Student: What is the target?

Tutor: A helix-turn-helix transcriptional regulator from Erysipelotrichaceae, possibly just one domain of it. The site to consider spans several helices and their connecting loops.

Student: Here is the target sequence: MTTGQRLRDTRLKREKTLDEVAHAIGVTATSISKYESDRIKNIPQDKLQAISEFLDVSVSYLLGLDDPINASPIVLSIDEQLLIEEYRKLSELNKETIKILCERLVEVESVKDKIVQLHL

The binder, a nanobody, starts as: QVKLQQSGGGLVQPGGSLRLSCAASESVSSDSVMGWYRQAPGNQRELVATISSSGSPYYADSVKGRFTISRDNAKNTVYLQMNNLEPGDTAVYYCNLVDDGSPYEIYDYWGQGTQVTVSS

The two are predicted to dock like this:
Amino acid sequence: MTTGQRLRDTRLKREKTLDEVAHAIGVTATSISKYESDRIKNIPQDKLQAISEFLDVSVSYLLGLDDPINASPIVLSIDEQLLIEEYRKLSELNKETIKILCERLVEVESVKDKIVQLHL
Amino acid sequence: QVKLQQSGGGLVQPGGSLRLSCAASESVSSDSVMGWYRQAPGNQRELVATISSSGSPYYADSVKGRFTISRDNAKNTVYLQMNNLEPGDTAVYYCNLVDDGSPYEIYDYWGQGTQVTVSS
Repeated sequence: MTTGQRLRDTRLKREKTLDEVAHAIGVTATSISKYESDRIKNIPQDKLQAISEFLDVSVSYLLGLDDPINASPIVLSIDEQLLIEEYRKLSELNKETIKILCERLVEVESVKDKIVQLHL
Repeated sequence: QVKLQQSGGGLVQPGGSLRLSCAASESVSSDSVMGWYRQAPGNQRELVATISSSGSPYYADSVKGRFTISRDNAKNTVYLQMNNLEPGDTAVYYCNLVDDGSPYEIYDYWGQGTQVTVSS
């Protein structure tokens, strides 16, 4: 679903008209219709926040960013935070090198698991 | 490129009155909303009042009966008459124009802000 489709779905579930949403956030009903139909894809953050408050849904839901695990933020361990801080200091070339290395190591771990299964 | 030029504002005692004006540098479409928002230090910006091109006003509950919005489409100007001002009305007031005359874009313009201070 797009952001516009989520907006329309939410508005209809809350039994609100285009005019009611438009009044609540200071735009025209035509503006709401354009957001819902994806005619205008980039809803300004202040308008999106106001829509979220009026319709009682999260901005992250409207944007399609909700995690199936109840939209909990990813919690980083101390080790992970330190790793990210060092990563941010790297050149763009070295950042790409680290990304490639991580991909390769994950692939190796996957192959290792498959080899173990085959011996059973 | 529409510019919004605000005028009015200032320091007033409780119970006093001020009138804010905001003129658009160019003609606005018949499918537009003009209005006023305000932001006090440490708070989020809040909608105060809006008025459609047809003259339909909307007011936040906190200002109903004290503030009157009006619009002169020939001058592309919106006015906010603020009566019985209270210390809680102290904020920077921002003029806003949402112009929805284009089939593919919604134009959202903001004025520079004007300080309103209500102090005994």

How should I read the results?

Tutor: All structures and binding effects are computed estimates, untested by experiment. Numbering runs sequentially along each chain, without an antibody scheme. Mutations are always in the binder, and each round is compared with the running best, initially the starting design.

Student: What does Asn96Val/Asp108Tyr do in CDR3, the third binding loop?

Tutor: Predicted binding is reduced. Both replacements are more hydrophobic, but neither this variant nor the start docks reliably, so the comparison is uncertain and contacts cannot explain it.

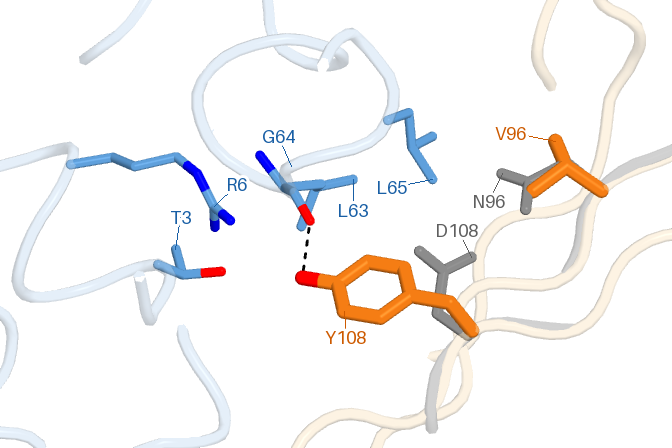
Asn96Val/Asp108Tyr near target Arg6 and Leu63, with the old binder overlaid on the new pose; old side chains are gray, new ones orange and target residues blue. Dashes in these pictures mark polar contacts in a single prediction; the description keeps to bonds found in a majority of the models.

Student: And Tyr58Asn/Tyr104Gly?

Tutor: It is predicted to be harmful. CDR2 and CDR3 each lose an aromatic ring that could offer packing surface, though without a dependable pose that explanation is a guess.

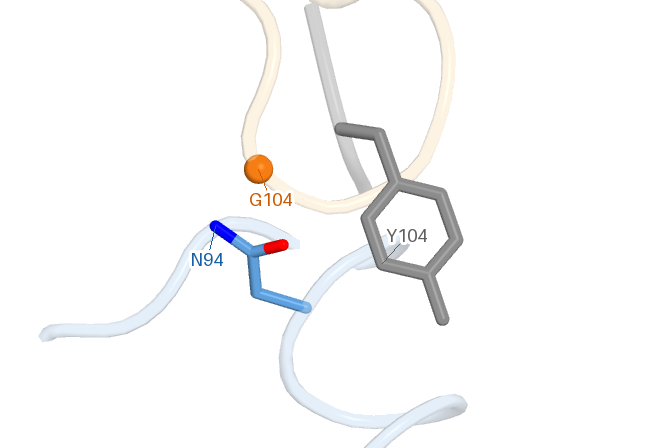
Tyr104Gly near target Asn94, with the old binder overlaid on the new pose.

Student: What about Thr50Ser/Tyr58Leu, both in CDR2?

Tutor: Predicted affinity decreases. Both side chains shrink, but the binder's placement remains too uncertain to say why that matters.

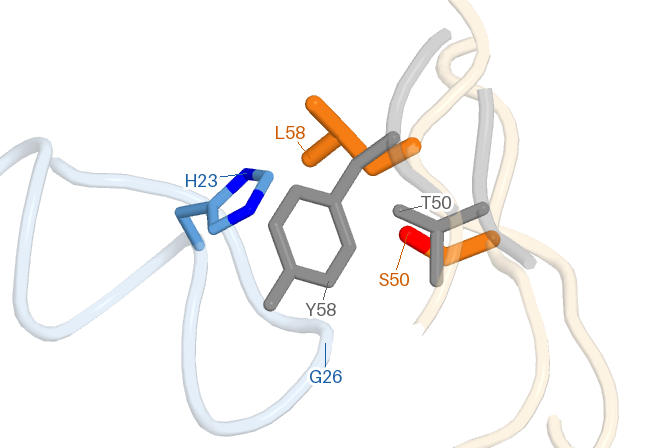
Thr50Ser/Tyr58Leu with target His23 and Gly26.

Student: How does Asp100Gln/Glu105Trp fare?

Tutor: Predicted binding is reduced. CDR3 gives up two negative charges, with no credible pose to show the consequences. The start remains the running best.

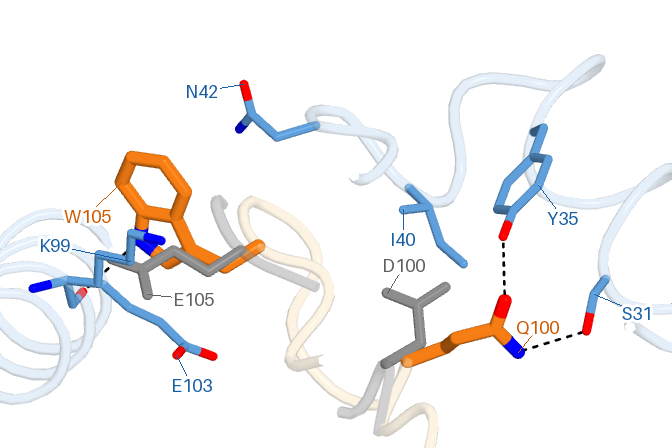
Asp100Gln/Glu105Trp near target Ser31, Tyr35 and Ile40, with the old binder overlaid on the new pose.

Student: And Ser102Ile/Pro103Glu in CDR3?

Tutor: Predicted binding is improved, and a well-defined pose appears. Ile102 makes a backbone hydrogen bond to target Lys34, while Glu103 lies against target Arg39 and forms a salt bridge. An acid suits this basic patch, and removing proline may free the loop, though neither mutation is isolated. This becomes the running best.

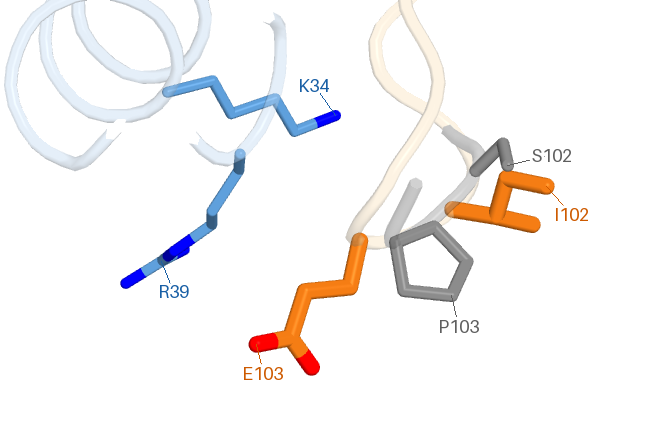
Ser102Ile/Pro103Glu with target Lys34 and Arg39.

Student: What happens with Ser56Glu/Tyr58Phe in CDR2?

Tutor: Predicted affinity decreases sharply. Ser56 grazed target His23, and Tyr58 rested on that histidine and Ala24 in the same helix. The variant has no reliable pose; either the added charge or the missing tyrosine hydroxyl could be responsible.

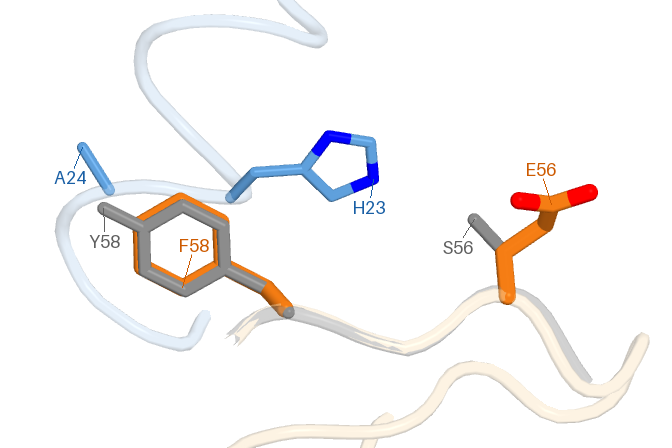
Ser56Glu/Tyr58Phe overlaid on the earlier pose, with target His23 and Ala24.

Student: And Asp100Lys/Ile106Leu in CDR3?

Tutor: It is predicted to be very harmful, and the docking becomes uncertain. Asp100 hydrogen-bonded to target Thr28 and Ser31 and formed a salt bridge with Lys34, which a lysine would probably repel. Ile106 nestled against target Ser31, Lys34, Tyr35 and Ile40, where leucine's different branching may fit poorly.

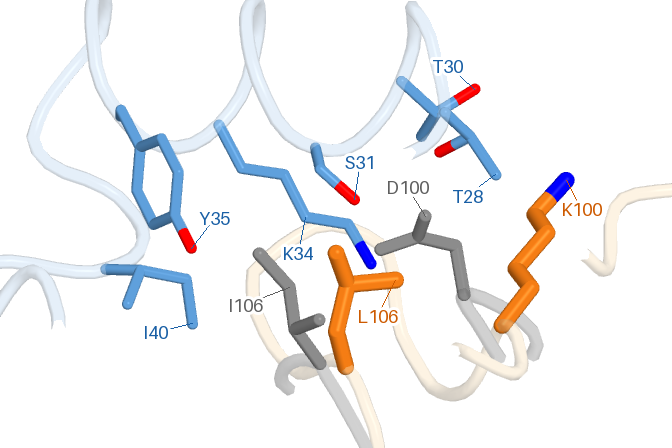
Asp100Lys/Ile106Leu overlaid on the earlier pose, with target Thr28, Lys34, Tyr35 and Ile40.

Student: What of Val33His/Ile102Gln/Ile106Phe/Asp108Ala?

Tutor: Predicted binding is greatly reduced, with no settled pose. Val33 in CDR1 sat against target Val27 and Thr28, so rings there and at binder position 106 may crowd existing contacts. Ile102 bonded through its backbone and Asp108 only brushed target Lys47, so their roles are less clear.

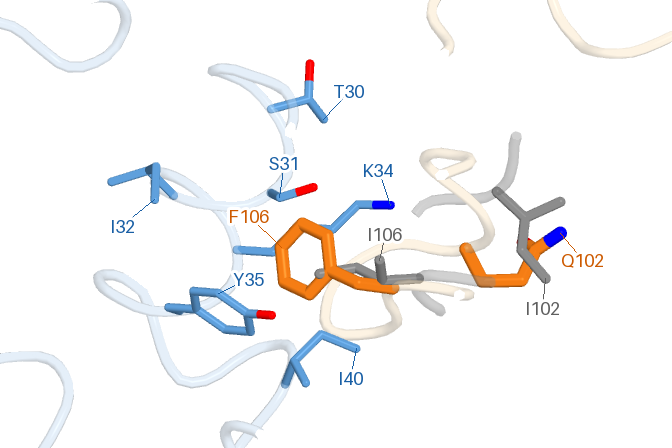
Ile102Gln/Ile106Phe overlaid on the earlier pose, with target Lys34, Tyr35 and Ile40.

Student: How about Val98Leu/Asp108Glu in CDR3?

Tutor: Predicted affinity falls steeply, and the pose becomes unreliable. Each mutation keeps the chemistry but adds a carbon. Val98 touched target Val27 in a hydrophobic contact that may leave no spare room, whereas Asp108 hardly reached the target.

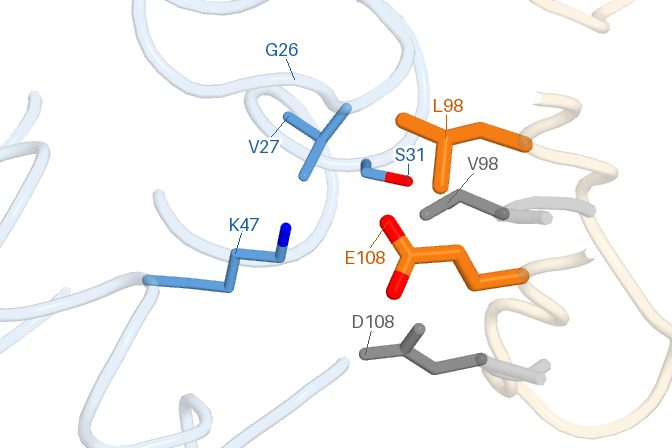
Val98Leu/Asp108Glu with target Val27 and Lys47.

Student: And Asp31Glu/Thr50Ala/Ser56Glu/Asp108Met?

Tutor: This is predicted to be strongly harmful, leaving no trustworthy pose. Asp31 in CDR1 hydrogen-bonded to target Thr30, a geometry that longer glutamate might miss. The other three positions made only glancing contacts, so the cause is unresolved.

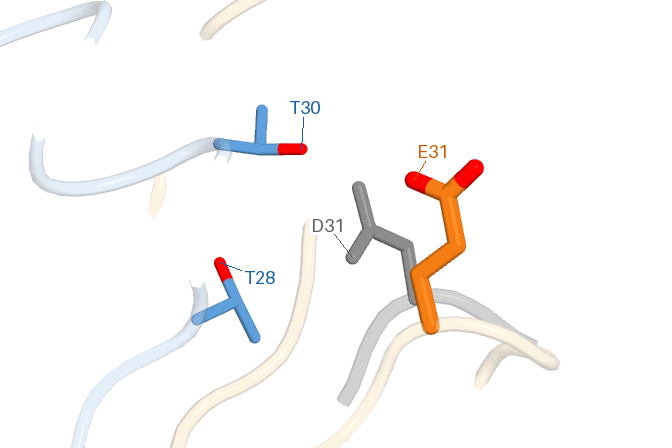
Asp31Glu overlaid on the earlier pose, with target Thr28 and Thr30.

Student: What does Ser32Met/Thr50Asn/Ser56Arg/Val98Ile do?

Tutor: Predicted binding is much reduced, and the binder has no clear placement. Ser32 skimmed target Thr28, while Thr50 and Ser56 skimmed target His23. Val98 grows again beside target Val27, consistent with crowding, although the other mutations could also contribute.

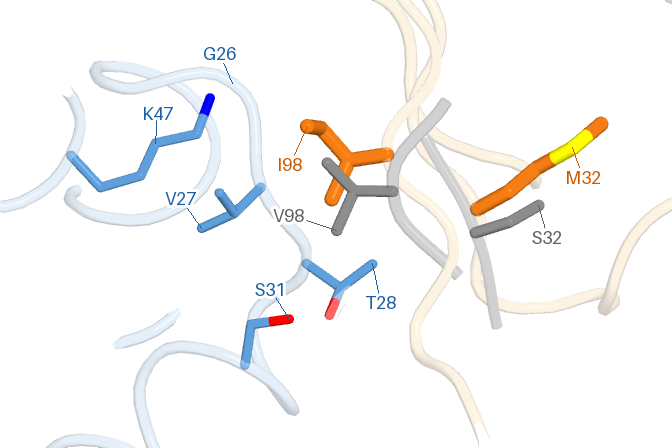
Ser32Met/Val98Ile with target Val27 and Thr28.

Student: And Glu105Trp/Ile106Val?

Tutor: Predicted affinity decreases greatly, with no dependable pose. Glu105 made a backbone hydrogen bond to target Lys34, which bulky tryptophan might disturb. Valine may be too short to preserve Ile106's packing against target Tyr35 and Ile40.

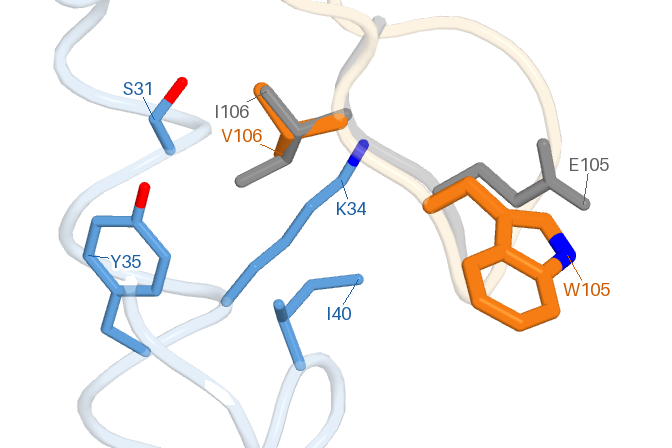
Glu105Trp/Ile106Val overlaid on the earlier pose, with target Lys34, Tyr35 and Ile40.

Student: What about Ser32Gly/Asp100Ile?

Tutor: The pair is predicted to be very harmful, and the pose is no longer credible. Isoleucine cannot reproduce Asp100's side-chain hydrogen bonds or its salt bridge with target Lys34. Ser32 had little contact to lose, though glycine could loosen CDR1.

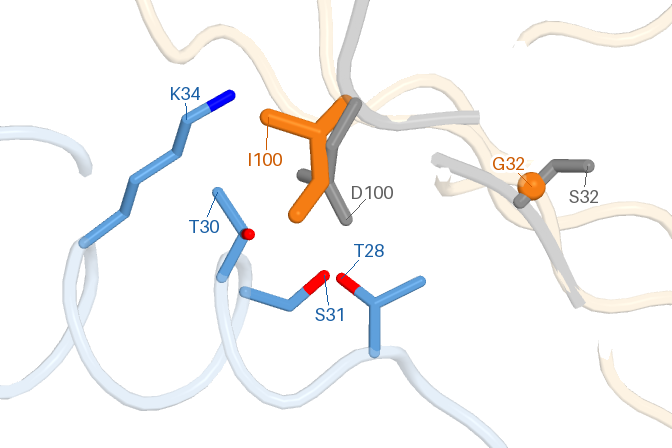
Ser32Gly/Asp100Ile overlaid on the earlier pose, with target Thr28, Ser31 and Lys34.

Student: How does Ser52His/Glu105Tyr compare?

Tutor: Predicted affinity increases, making this the running best. In CDR2, His52 just reaches target Thr28, where serine had no steady contact. Tyr105 keeps the backbone hydrogen bond to target Lys34, so that bond does not need glutamate. These small contact changes do not really explain the gain.

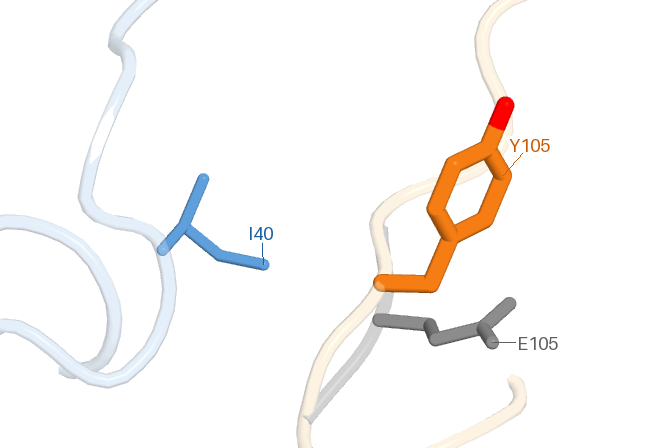
Glu105Tyr with target Ile40.

Student: And Val33Ala/Met34Arg/Ser56Gln/Tyr107Asp?

Tutor: Predicted binding is greatly improved, and all four are carried forward. Ala33 lies against target Gly26 and Val27, where valine met Val27 and Thr28. Gln56 turns a passing touch on target His23 into packing and a backbone hydrogen bond. Binder positions 34 and 107 have no steady target contact before or after.

Elsewhere, binder Tyr37 gains packing on target Asp46, binder Gln44 hydrogen-bonds to target Gln45, and binder Thr50 to the backbone of target His23. Binder Asp31 loses its bond to target Thr30, and Asp100 lets go of target Ser31. The smaller alanine may let the binder settle differently, but no mutation can take sole credit.

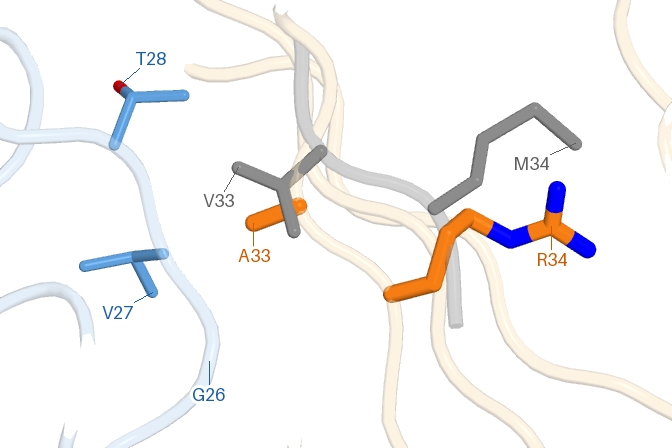
Val33Ala/Met34Arg with target Gly26, Val27 and Thr28.

Student: What happens with Val98Tyr/Tyr105Met?

Tutor: Predicted affinity drops sharply, and the docking is uncertain. Tyrosine may be too large for Val98's place against target Val27, as with the earlier enlargements. Tyr105 bonded to target Lys34 through its backbone, so methionine's effect is harder to judge.

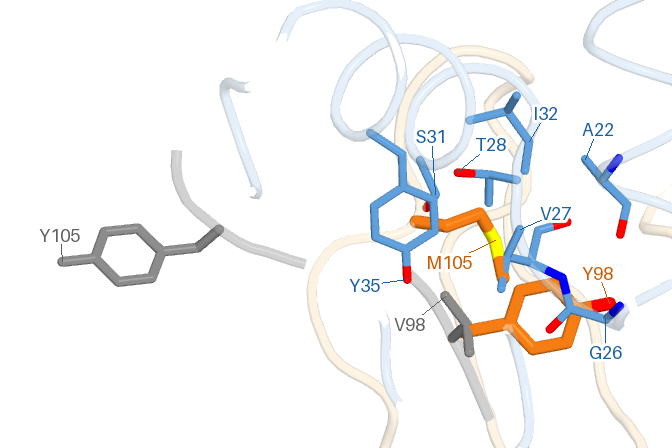
Val98Tyr/Tyr105Met overlaid on the earlier pose, with target Val27, Ser31 and Tyr35.

Student: And Thr50Glu/Glu103Asp?

Tutor: Predicted binding is much reduced, with no reliable pose. Thr50 bonded to the backbone of target His23 and packed against Ile25 and Gly26, a snug setting that probably disfavors a longer, charged side chain. Glu103 by now only grazed target Lys34 and Arg39.

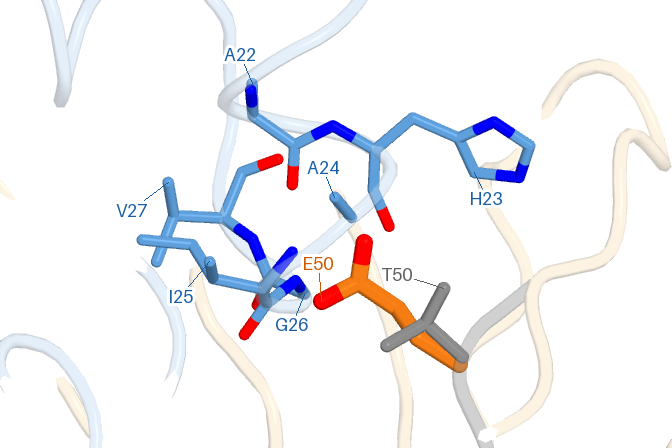
Thr50Glu overlaid on the earlier pose, with target His23, Ile25 and Gly26.

Student: What about Thr50Asp/Asp100Phe/Gly101Leu/Glu103Gly?

Tutor: It is predicted to be severely harmful, with no convincing pose. An acid again replaces Thr50, and phenylalanine cannot make Asp100's hydrogen bond to target Thr28. Gly101 and Glu103 lightly touched target Lys34, and moving the glycine along the loop might alter its turn.

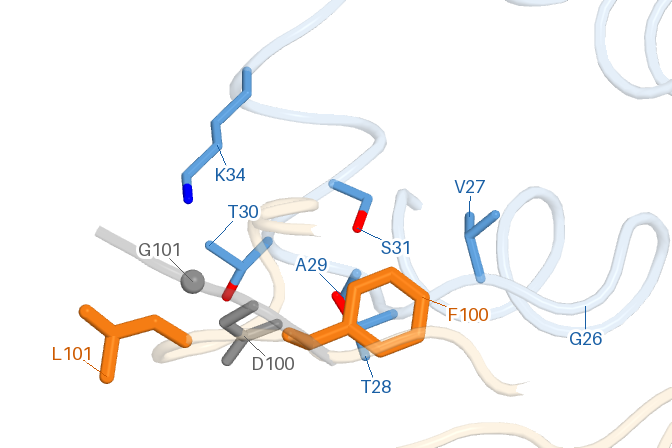
Asp100Phe/Gly101Leu overlaid on the earlier pose, with target Thr28, Thr30 and Lys34.

Student: And Ala33Val/Glu103Asp?

Tutor: Predicted affinity decreases greatly, although a pose persists. Val33 adds target Thr28 to its contacts with Gly26 and Val27, while Asp103 grazes target Lys34 and Arg39 as glutamate did. Binder Leu47 gains packing on target Ile25, but Thr50 loses it. Binder Arg45 loses its salt bridge to target Asp46, binder Asp108 comes unfavorably close to that same acid, and His52 loses a hydrogen bond to target Asp19. Valine may nudge the whole binder aside, though Glu103Asp could share the blame.

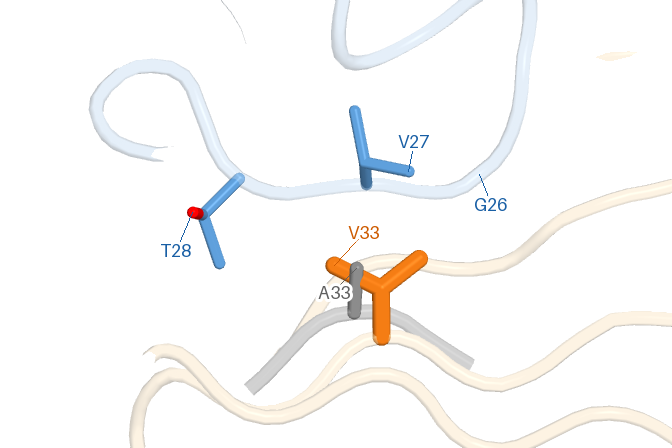
Ala33Val with target Gly26, Val27 and Thr28.

Student: Which design is best overall?

Tutor: The one combining Ser102Ile/Pro103Glu, Ser52His/Glu105Tyr and Val33Ala/Met34Arg/Ser56Gln/Tyr107Asp. Its predicted binding is greatly improved over the start, with a confidently modelled interface.

Its sequence is: QVKLQQSGGGLVQPGGSLRLSCAASESVSSDSARGWYRQAPGNQRELVATIHSSGQPYYADSVKGRFTISRDNAKNTVYLQMNNLEPGDTAVYYCNLVDDGIEYYIDDYWGQGTQVTVSS

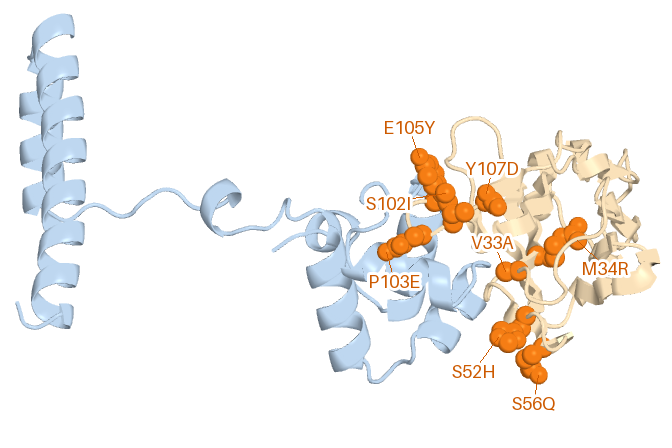
The final complex, with the target pale blue, the binder pale orange and side chains that differ from the start as orange spheres.

Student: So what does this target want from a binder?

Tutor: The predictions favor small side chains against the target's Gly26 and Val27 loop: alanine at binder position 33 and valine at 98. In CDR2, they favor polar and aromatic residues, with Thr50, His52, Gln56 and Tyr58 gathered around target His23, and His52 also bonding to target Asp19.

In CDR3, they favor Asp100 for hydrogen bonding to target Thr28, Ile106 for packing on target Tyr35 and Ile40, and Tyr104 against target Arg39. Ile102 and Tyr105 hold target Lys34 through backbone bonds, with Glu103 nearby, and Asn96 bonds to target Lys47. The framework contributes too: binder Tyr37, Arg45 and Trp110 surround target Asp46, with arginine supplying the opposite charge.

The predictions argue against extra bulk at binder positions 33 and 98, acids at 50, basic or hydrophobic replacements for Asp100, reshaping Ile106, and bringing negative charge near target Asp46. Because every round combines mutations, these preferences for individual positions remain inferences.